Client: The target is the putative pre-16S rRNA nuclease from Brucella melitensis biotype 2.

Target sequence: MATAEIEEIPALLKPGQTVAGLDLGTKTIGLAVSDLGLSFAHPRPVIKRVKFTIDAQVLLKALETDKVGVIVIGLPMNMDGTAGPRVQATRAFVRTMQPLTDLPFVFWDERLSTVAAERALIGMDVSRGKRADRIDSAAAAFILQGALDRLHMMRRNDYDAG

Starting minibinder: DRIRREFRDLFGRVFRLGEMYRAVVRFFRSDDDDDDDDIEEVLRIVRRIFEHRLRRLGREYRDIRRRAQ

Co-folded model of the target and the binder:
Amino acid sequence: MATAEIEEIPALLKPGQTVAGLDLGTKTIGLAVSDLGLSFAHPRPVIKRVKFTIDAQVLLKALETDKVGVIVIGLPMNMDGTAGPRVQATRAFVRTMQPLTDLPFVFWDERLSTVAAERALIGMDVSRGKRADRIDSAAAAFILQGALDRLHMMRRNDYDAG
Amino acid sequence: DRIRREFRDLFGRVFRLGEMYRAVVRFFRSDDDDDDDDIEEVLRIVRRIFEHRLRRLGREYRDIRRRAQ
């Protein structure tokens, strides 16, 4: 399944489906899902990374349980617009997932929200280890919320255009 | 009329941010596997992120209000 743009999400969702948000880390996958109204993000248990084939099955099972129809994944671009190793890893993860699922992926540029500034706050205060991994789960909710707010803005613009 | 819609959109964003934050807090407080000290440290960091977003929305509010004058 090819990647999609955020503007396509309303057309890609079937009735009763939700939107998931992912924050890909080196040791974890942060996961959040929307409500049916696409209003606010709800965090889900972090997926601890072991190896891709295991991680993919755990992820796909969780997405099925929440009836996810679209996956939004954070794309951690540098503030100057360049793509660092984390962006490359994120794109590679999506490419290896695409043969395993029909679910469309939408990249969400983290510069479009406050996520980069929020990660700096984390970096100023966080000792390493389990707390960093748990923060990645919360980050997925913040990533997804940014995308949901974008979708709300798009619907408002259509309504106001009348 | 346009200004009224901008305030409505802003207040919608504030409401949704608040609901998401409460869900995050509830989620971490329900995790039986975590040490209470680790959970409270995580929640303190999440609160700082939430407050950072609220301050940005507050700046947007003041900007809209200034333009309404």
């Amino acid at each position: 399944m090819a990647t999609a743009e955020i503007e396509e999400i309303p057309a890609l969702l079937k009735p009763g489906q939700t939107v998931a948000g992912l924050d890909l880390g080196t040791k974890t996958i942060g996961l959040a899902v929307s409500d049916l109204g696409l209003s606010f993000a709800h965090p889900r248990p972090v997926i601890k990374r072991v190896k891709f084939t295991i991680d993919a099955q755990v992820l796909l099972k969780a997405l099925e349980t929440d009836k996810v129809g679209v996956i939004v994944i954070g794309l951690p671009m540098n503030m100057d617009g360049t793509a660092g190793p984390r962006v490359q890893a994120t794109r590679a993860f999506v490419r290896t997932m695409q043969p395993l699922t029909d679910l469309p992926f939408v990249f969400w540029d983290e510069r479009l929200s406050t996520v980069a500034a929020e990660r700096a706050l984390i970096g100023m205060d966080v000792s390493r280890g389990k707390r960093a991994d748990r923060i990645d789960s919360a980050a997925a909710a913040f990533i997804l919320q940014g995308a949901l707010d974008r979708l709300h803005m798009m619907r408002r613009n259509d309504y106001d255009a009348g | 009329d346009r200004i009224r819609r901008e305030f409505r959109d802003l207040f919608g964003r504030v409401f949704r941010l608040g609901e998401m934050y409460r869900a995050v807090v509830r989620f971490f407080r329900s995790d039986d596997d975590d040490d209470d000290d680790d959970i409270e440290e995580v929640l303190r960091i999440v609160r700082r992120i939430f407050e950072h977003r609220l301050r940005r929305l507050g700046r947007e509010y003041r900007d809209i209000r200034r333009r309404a004058q």

Consultant: Every structure and binding outcome here is a computed prediction, with no measurement behind it.

Client: What do R16Y, V24L and I49W do to the starting binder?

Consultant: Predicted binding is far weaker. Originally, binder Arg16 forms a salt bridge with target Asp149, binder Val24 rests on target Pro43, and binder Ile49 meets target Glu118, Ile122 and Phe142. The edited binder cannot be placed reliably. Lost charge or added bulk could be responsible.

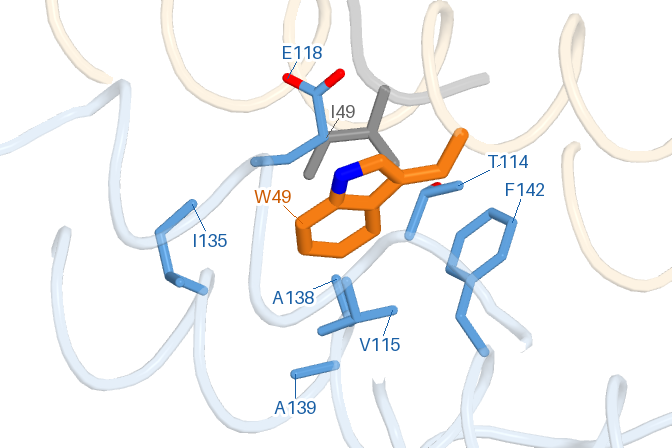
I49W near target Glu118, Ile135 and Phe142, with the old side chain gray, the new one orange and target residues blue. The close-ups each come from a single predicted structure, whose polar contacts are dashed; the description keeps to bonds found in a majority of the models.

Client: What about V24A, D34W and R53L?

Consultant: This design is predicted to bind far more weakly than the start. The edits shrink binder Val24 and remove two salt bridges, from binder Asp34 to target Arg134 and from binder Arg53 to target Glu118. No dependable pose emerges to show which loss matters.

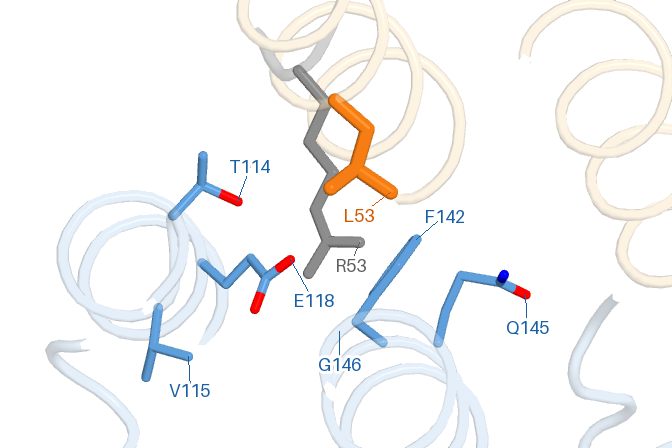
R53L with target Thr114, Glu118 and Phe142.

Client: And A23F with D38E?

Consultant: Predicted binding is about the same, so the start remains the best design so far. In the binder's first helix, Phe23 lies against target Phe40 and His42, where alanine offered little contact. In the second, Glu38 loses the salt bridge that aspartate made with target Arg131. The effects may cancel.

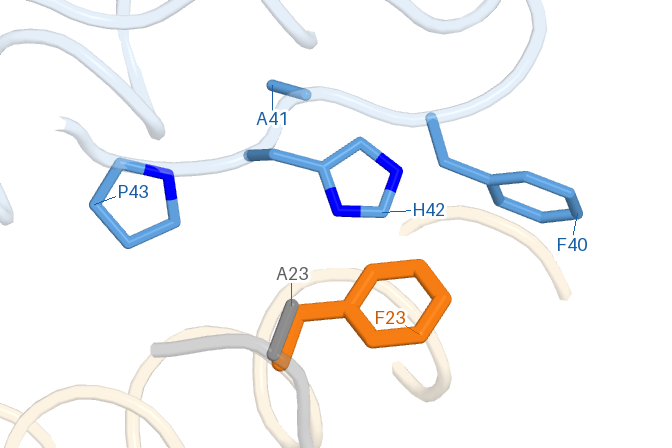
A23F beside target Phe40, His42 and Pro43.

Client: How do D31S and I45T fare?

Consultant: Slightly weaker binding is predicted. Ser31, in the binder's loop, gains a hydrogen bond to target Arg134. However, binder Ile45 packed against target Ile122 and Ile135, while the smaller, more polar threonine only grazes target Leu121 and Ile122. Binder Arg5 also loses its salt bridge to target Asp160.

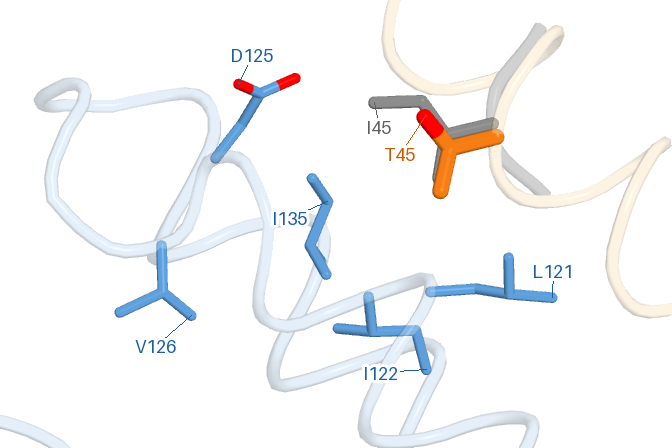
I45T near target Leu121, Ile122 and Ile135.

Client: What happens with R8E and I49M?

Consultant: Predicted binding is stronger, making this the best design so far, and both edits carry forward. Binder Arg8 had no steady partner, whereas Glu8 pairs with the oppositely charged target Arg156. Binder Met49 keeps target Phe142 and trades target Glu118 and Ile122 for Ala139, perhaps because an unbranched, flexible chain fits there. Either edit could supply the gain.

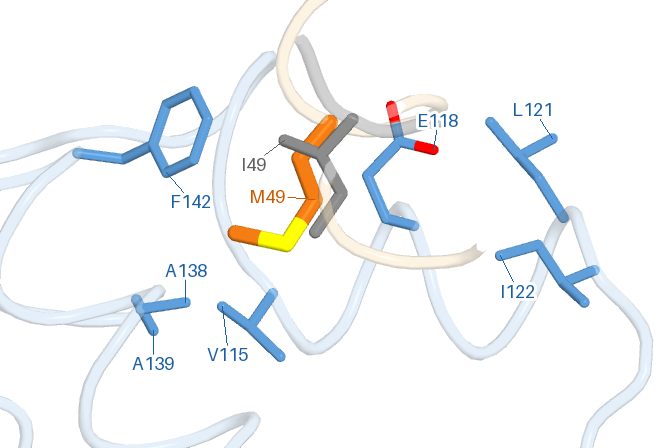
I49M among target Glu118, Ile122, Ala139 and Phe142.

Client: From there, what do R5A, D31E and R53G do?

Consultant: The design is predicted to bind more weakly. Binder Ala5 gives up the salt bridge to target Asp160, and binder Gly53 no longer leans on target Phe142; glycine may also loosen the helix. Binder Glu31 preserves the bridge to target Arg134 that Asp31 makes in the best design so far, so the other edits seem likelier causes.

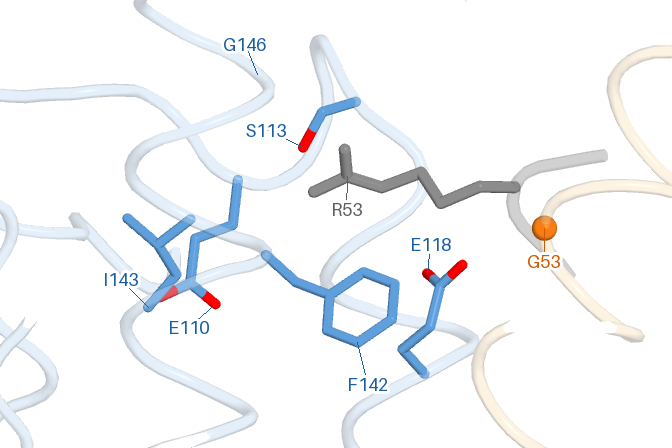
R53G near target Ser113, Glu118 and Phe142.

Client: What about R16V, D38Y and F50L?

Consultant: Predicted binding becomes far weaker, with no trustworthy pose. Valine and tyrosine cannot replace the salt bridges from binder Arg16 and Asp38 to target Asp149 and Arg131, respectively. Binder Phe50 only brushed target Phe142, though its replacement could still contribute.

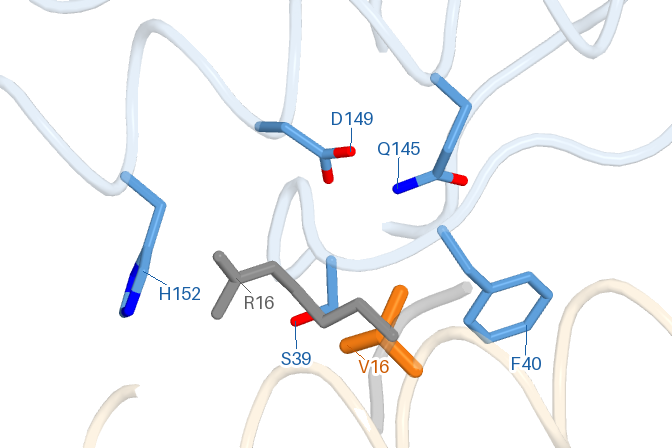
R16V with target Ser39, Asp149 and His152.

Client: And V46W with M49N?

Consultant: This pair is predicted to bind far more weakly, and its placement is uncertain. Binder Val46 lightly touched target Ala138 and Phe142, where tryptophan may be too large. Binder Asn49 puts a polar amide where methionine covered the nonpolar target Ala139 and Phe142.

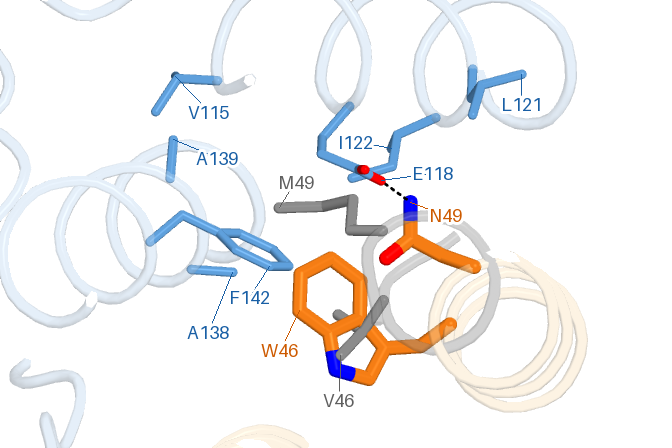
M49N and V46W near target Ala138, Ala139 and Phe142.

Client: How do R16E, D33Q and R53L turn out?

Consultant: Much weaker binding is predicted, without a reliable complex. Binder Glu16 could repel target Asp149, which arginine attracted. The other edits remove the charge that paired binder Asp33 with target Arg134 and shorten binder residue 53, which lay against target Phe142.

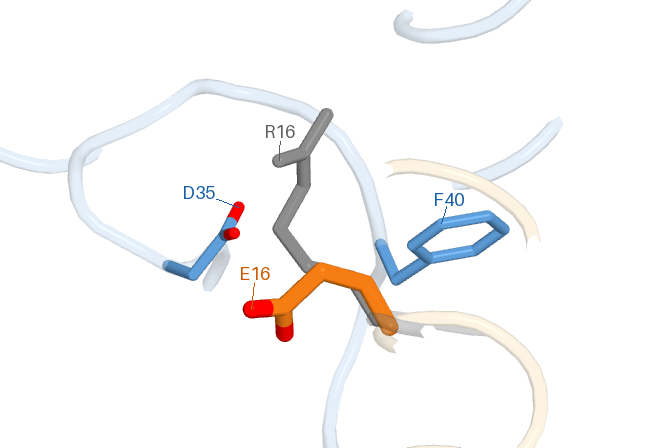
R16E with target Asp35 and Phe40, the old binder overlaid on the new pose.

Client: What comes of R16L and F28E?

Consultant: Predicted binding is far weaker, and the new contacts cannot be trusted. Binder Leu16 cannot form a salt bridge with target Asp149, and binder Glu28 lacks the ring that covered target Arg134 and Ala138. Every design replacing binder Arg16 so far fares badly, though always with other edits present.

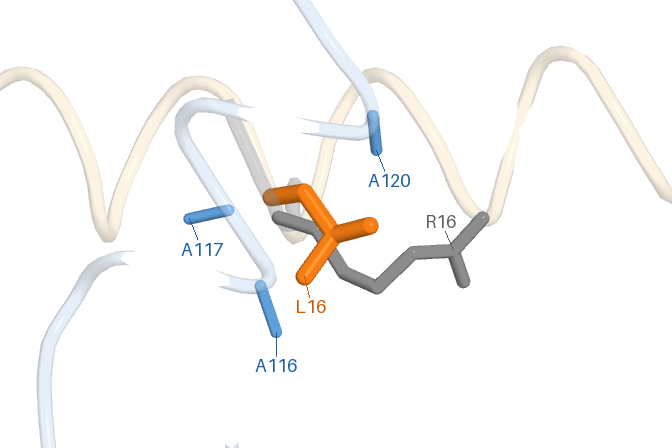
R16L with target Ala116, Ala117 and Ala120, the old binder overlaid on the new pose.

Client: What about F28W, M49R and R53W?

Consultant: The binder is predicted to bind far more weakly and has no well-defined pose. Its Arg49 brings charge to the position that met target Ala139 and Phe142. The tryptophans may crowd the sites where binder Phe28 met target Arg134 and Ala138, and binder Arg53 met target Phe142.

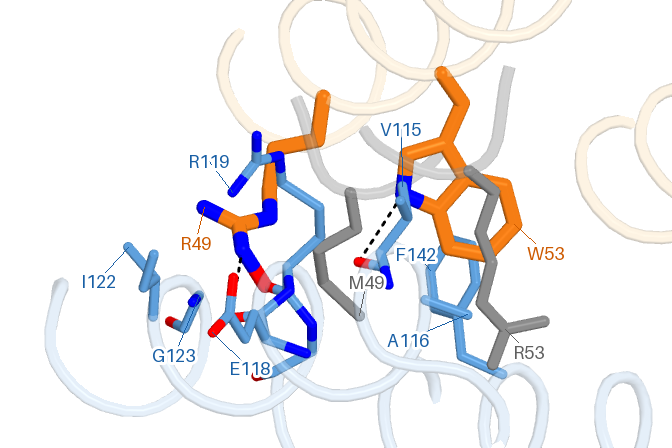
M49R and R53W with target Glu118, Ile122 and Phe142.

Client: And D31E, I45Y and R56T?

Consultant: Predicted binding hardly changes, so these edits are not kept. Binder Tyr45 retains target Ile122 and Ile135, reaches target Met124 and hydrogen-bonds to target Arg119. Binder Glu31 still pairs with target Arg134, and binder Thr56 drops only a faint contact with target Ser113. Binder Met49 loses target Ala139, possibly offsetting the added contacts.

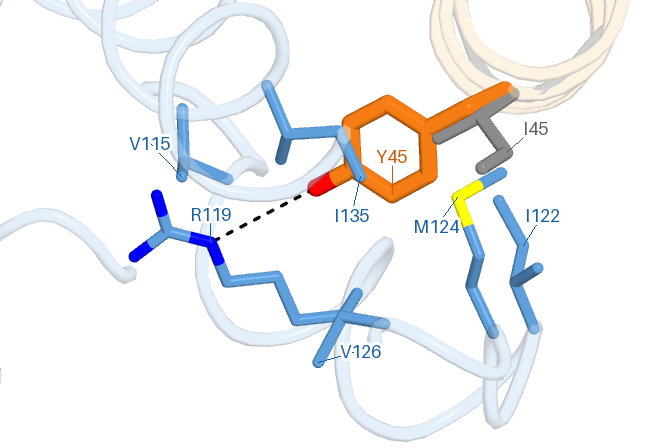
I45Y among target Arg119, Ile122, Met124 and Ile135.

Client: What do I39T and I45T do?

Consultant: They leave predicted binding about level, and the best design so far stands. Binder Thr39 uses its hydroxyl to hydrogen-bond with target Arg134, replacing isoleucine's packing. Binder Thr45 keeps target Ile135 but loses target Ile122.

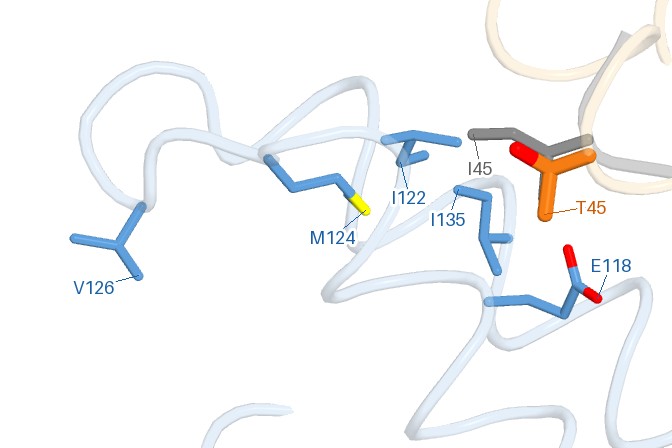
I45T near target Glu118, Ile122 and Ile135.

Client: How about A23F, D38E and I45T together?

Consultant: This design is predicted to bind more tightly and becomes the best design so far, with all three edits kept. Binder Phe23 settles against target Phe40 and His42, and binder Phe15 and Arg16 also gain contact with that phenylalanine. Binder Glu38 loses the salt bridge to target Arg131, while binder Thr45 holds target Ile122 and Ile135. Aromatic packing may help, but these edits brought no gain in earlier combinations, and the contacts do not fully explain the difference.

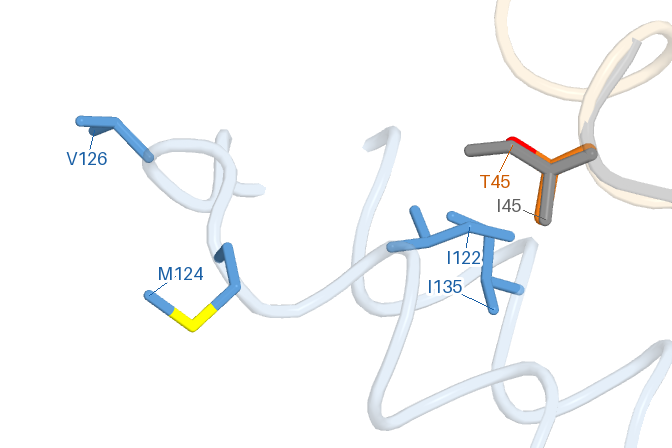
I45T with target Ile122, Met124 and Ile135.

Client: And F15Y, E19V and D31S?

Consultant: Predicted binding is slightly stronger, so these edits stay. Binder Tyr15 and Val19 both touch target Phe40, as their predecessors did; valine may suit that ring better than charged glutamate. Binder Ser31 skims target Arg134, whereas Asp31 had no steady contact in the preceding design. No single edit can claim the small gain.

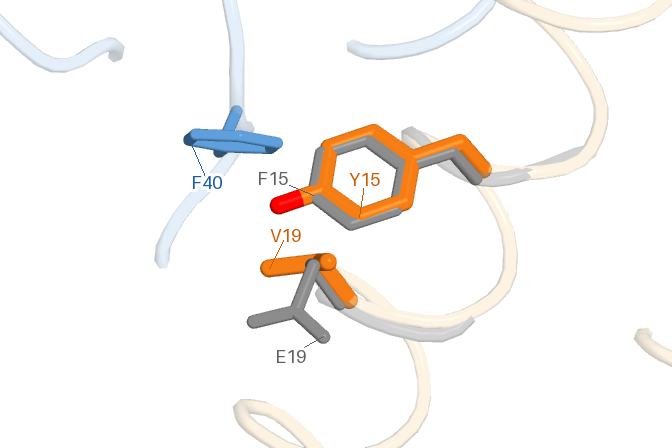
F15Y and E19V beside target Phe40.

Client: Which design is best overall?

Consultant: The one carrying R8E, F15Y, E19V, A23F, D31S, D38E, I45T and I49M. It is predicted to bind far more tightly than the start, with a confidently modelled interface.

Final sequence: DRIRREFEDLFGRVYRLGVMYRFVVRFFRSSDDDDDDEIEEVLRTVRRMFEHRLRRLGREYRDIRRRAQ

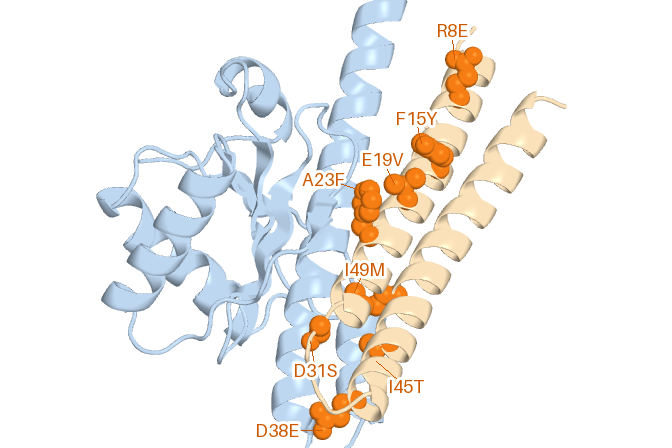
The final complex, with the target pale blue, the binder pale orange and side chains that differ from the start as orange spheres.

Client: What does this target want from a binder?

Consultant: The predictions favor nonpolar packing flanked by matched charges. Target Phe40 takes aromatic or nonpolar partners, here binder Tyr15, Val19 and Phe23. Target Phe142 is covered by binder Leu17, Met20, Met49 and Phe50. Binder Val24 and Phe27 rest on target Pro43, and binder Phe28 on target Arg134 and Ala138.

For charge, they favor binder Arg5, Glu8, Arg16, Asp33 and Arg48 opposite target Asp160, Arg156, Asp149, Arg134 and Glu118, respectively. Binder position 45 is more permissive, accepting isoleucine, tyrosine or threonine depending on context.

They argue against replacing binder Arg16, Phe28 or Arg53, and against very bulky, polar or charged side chains at binder position 49. Each warning rests on edits made in combination, so the blame on any one position remains an inference.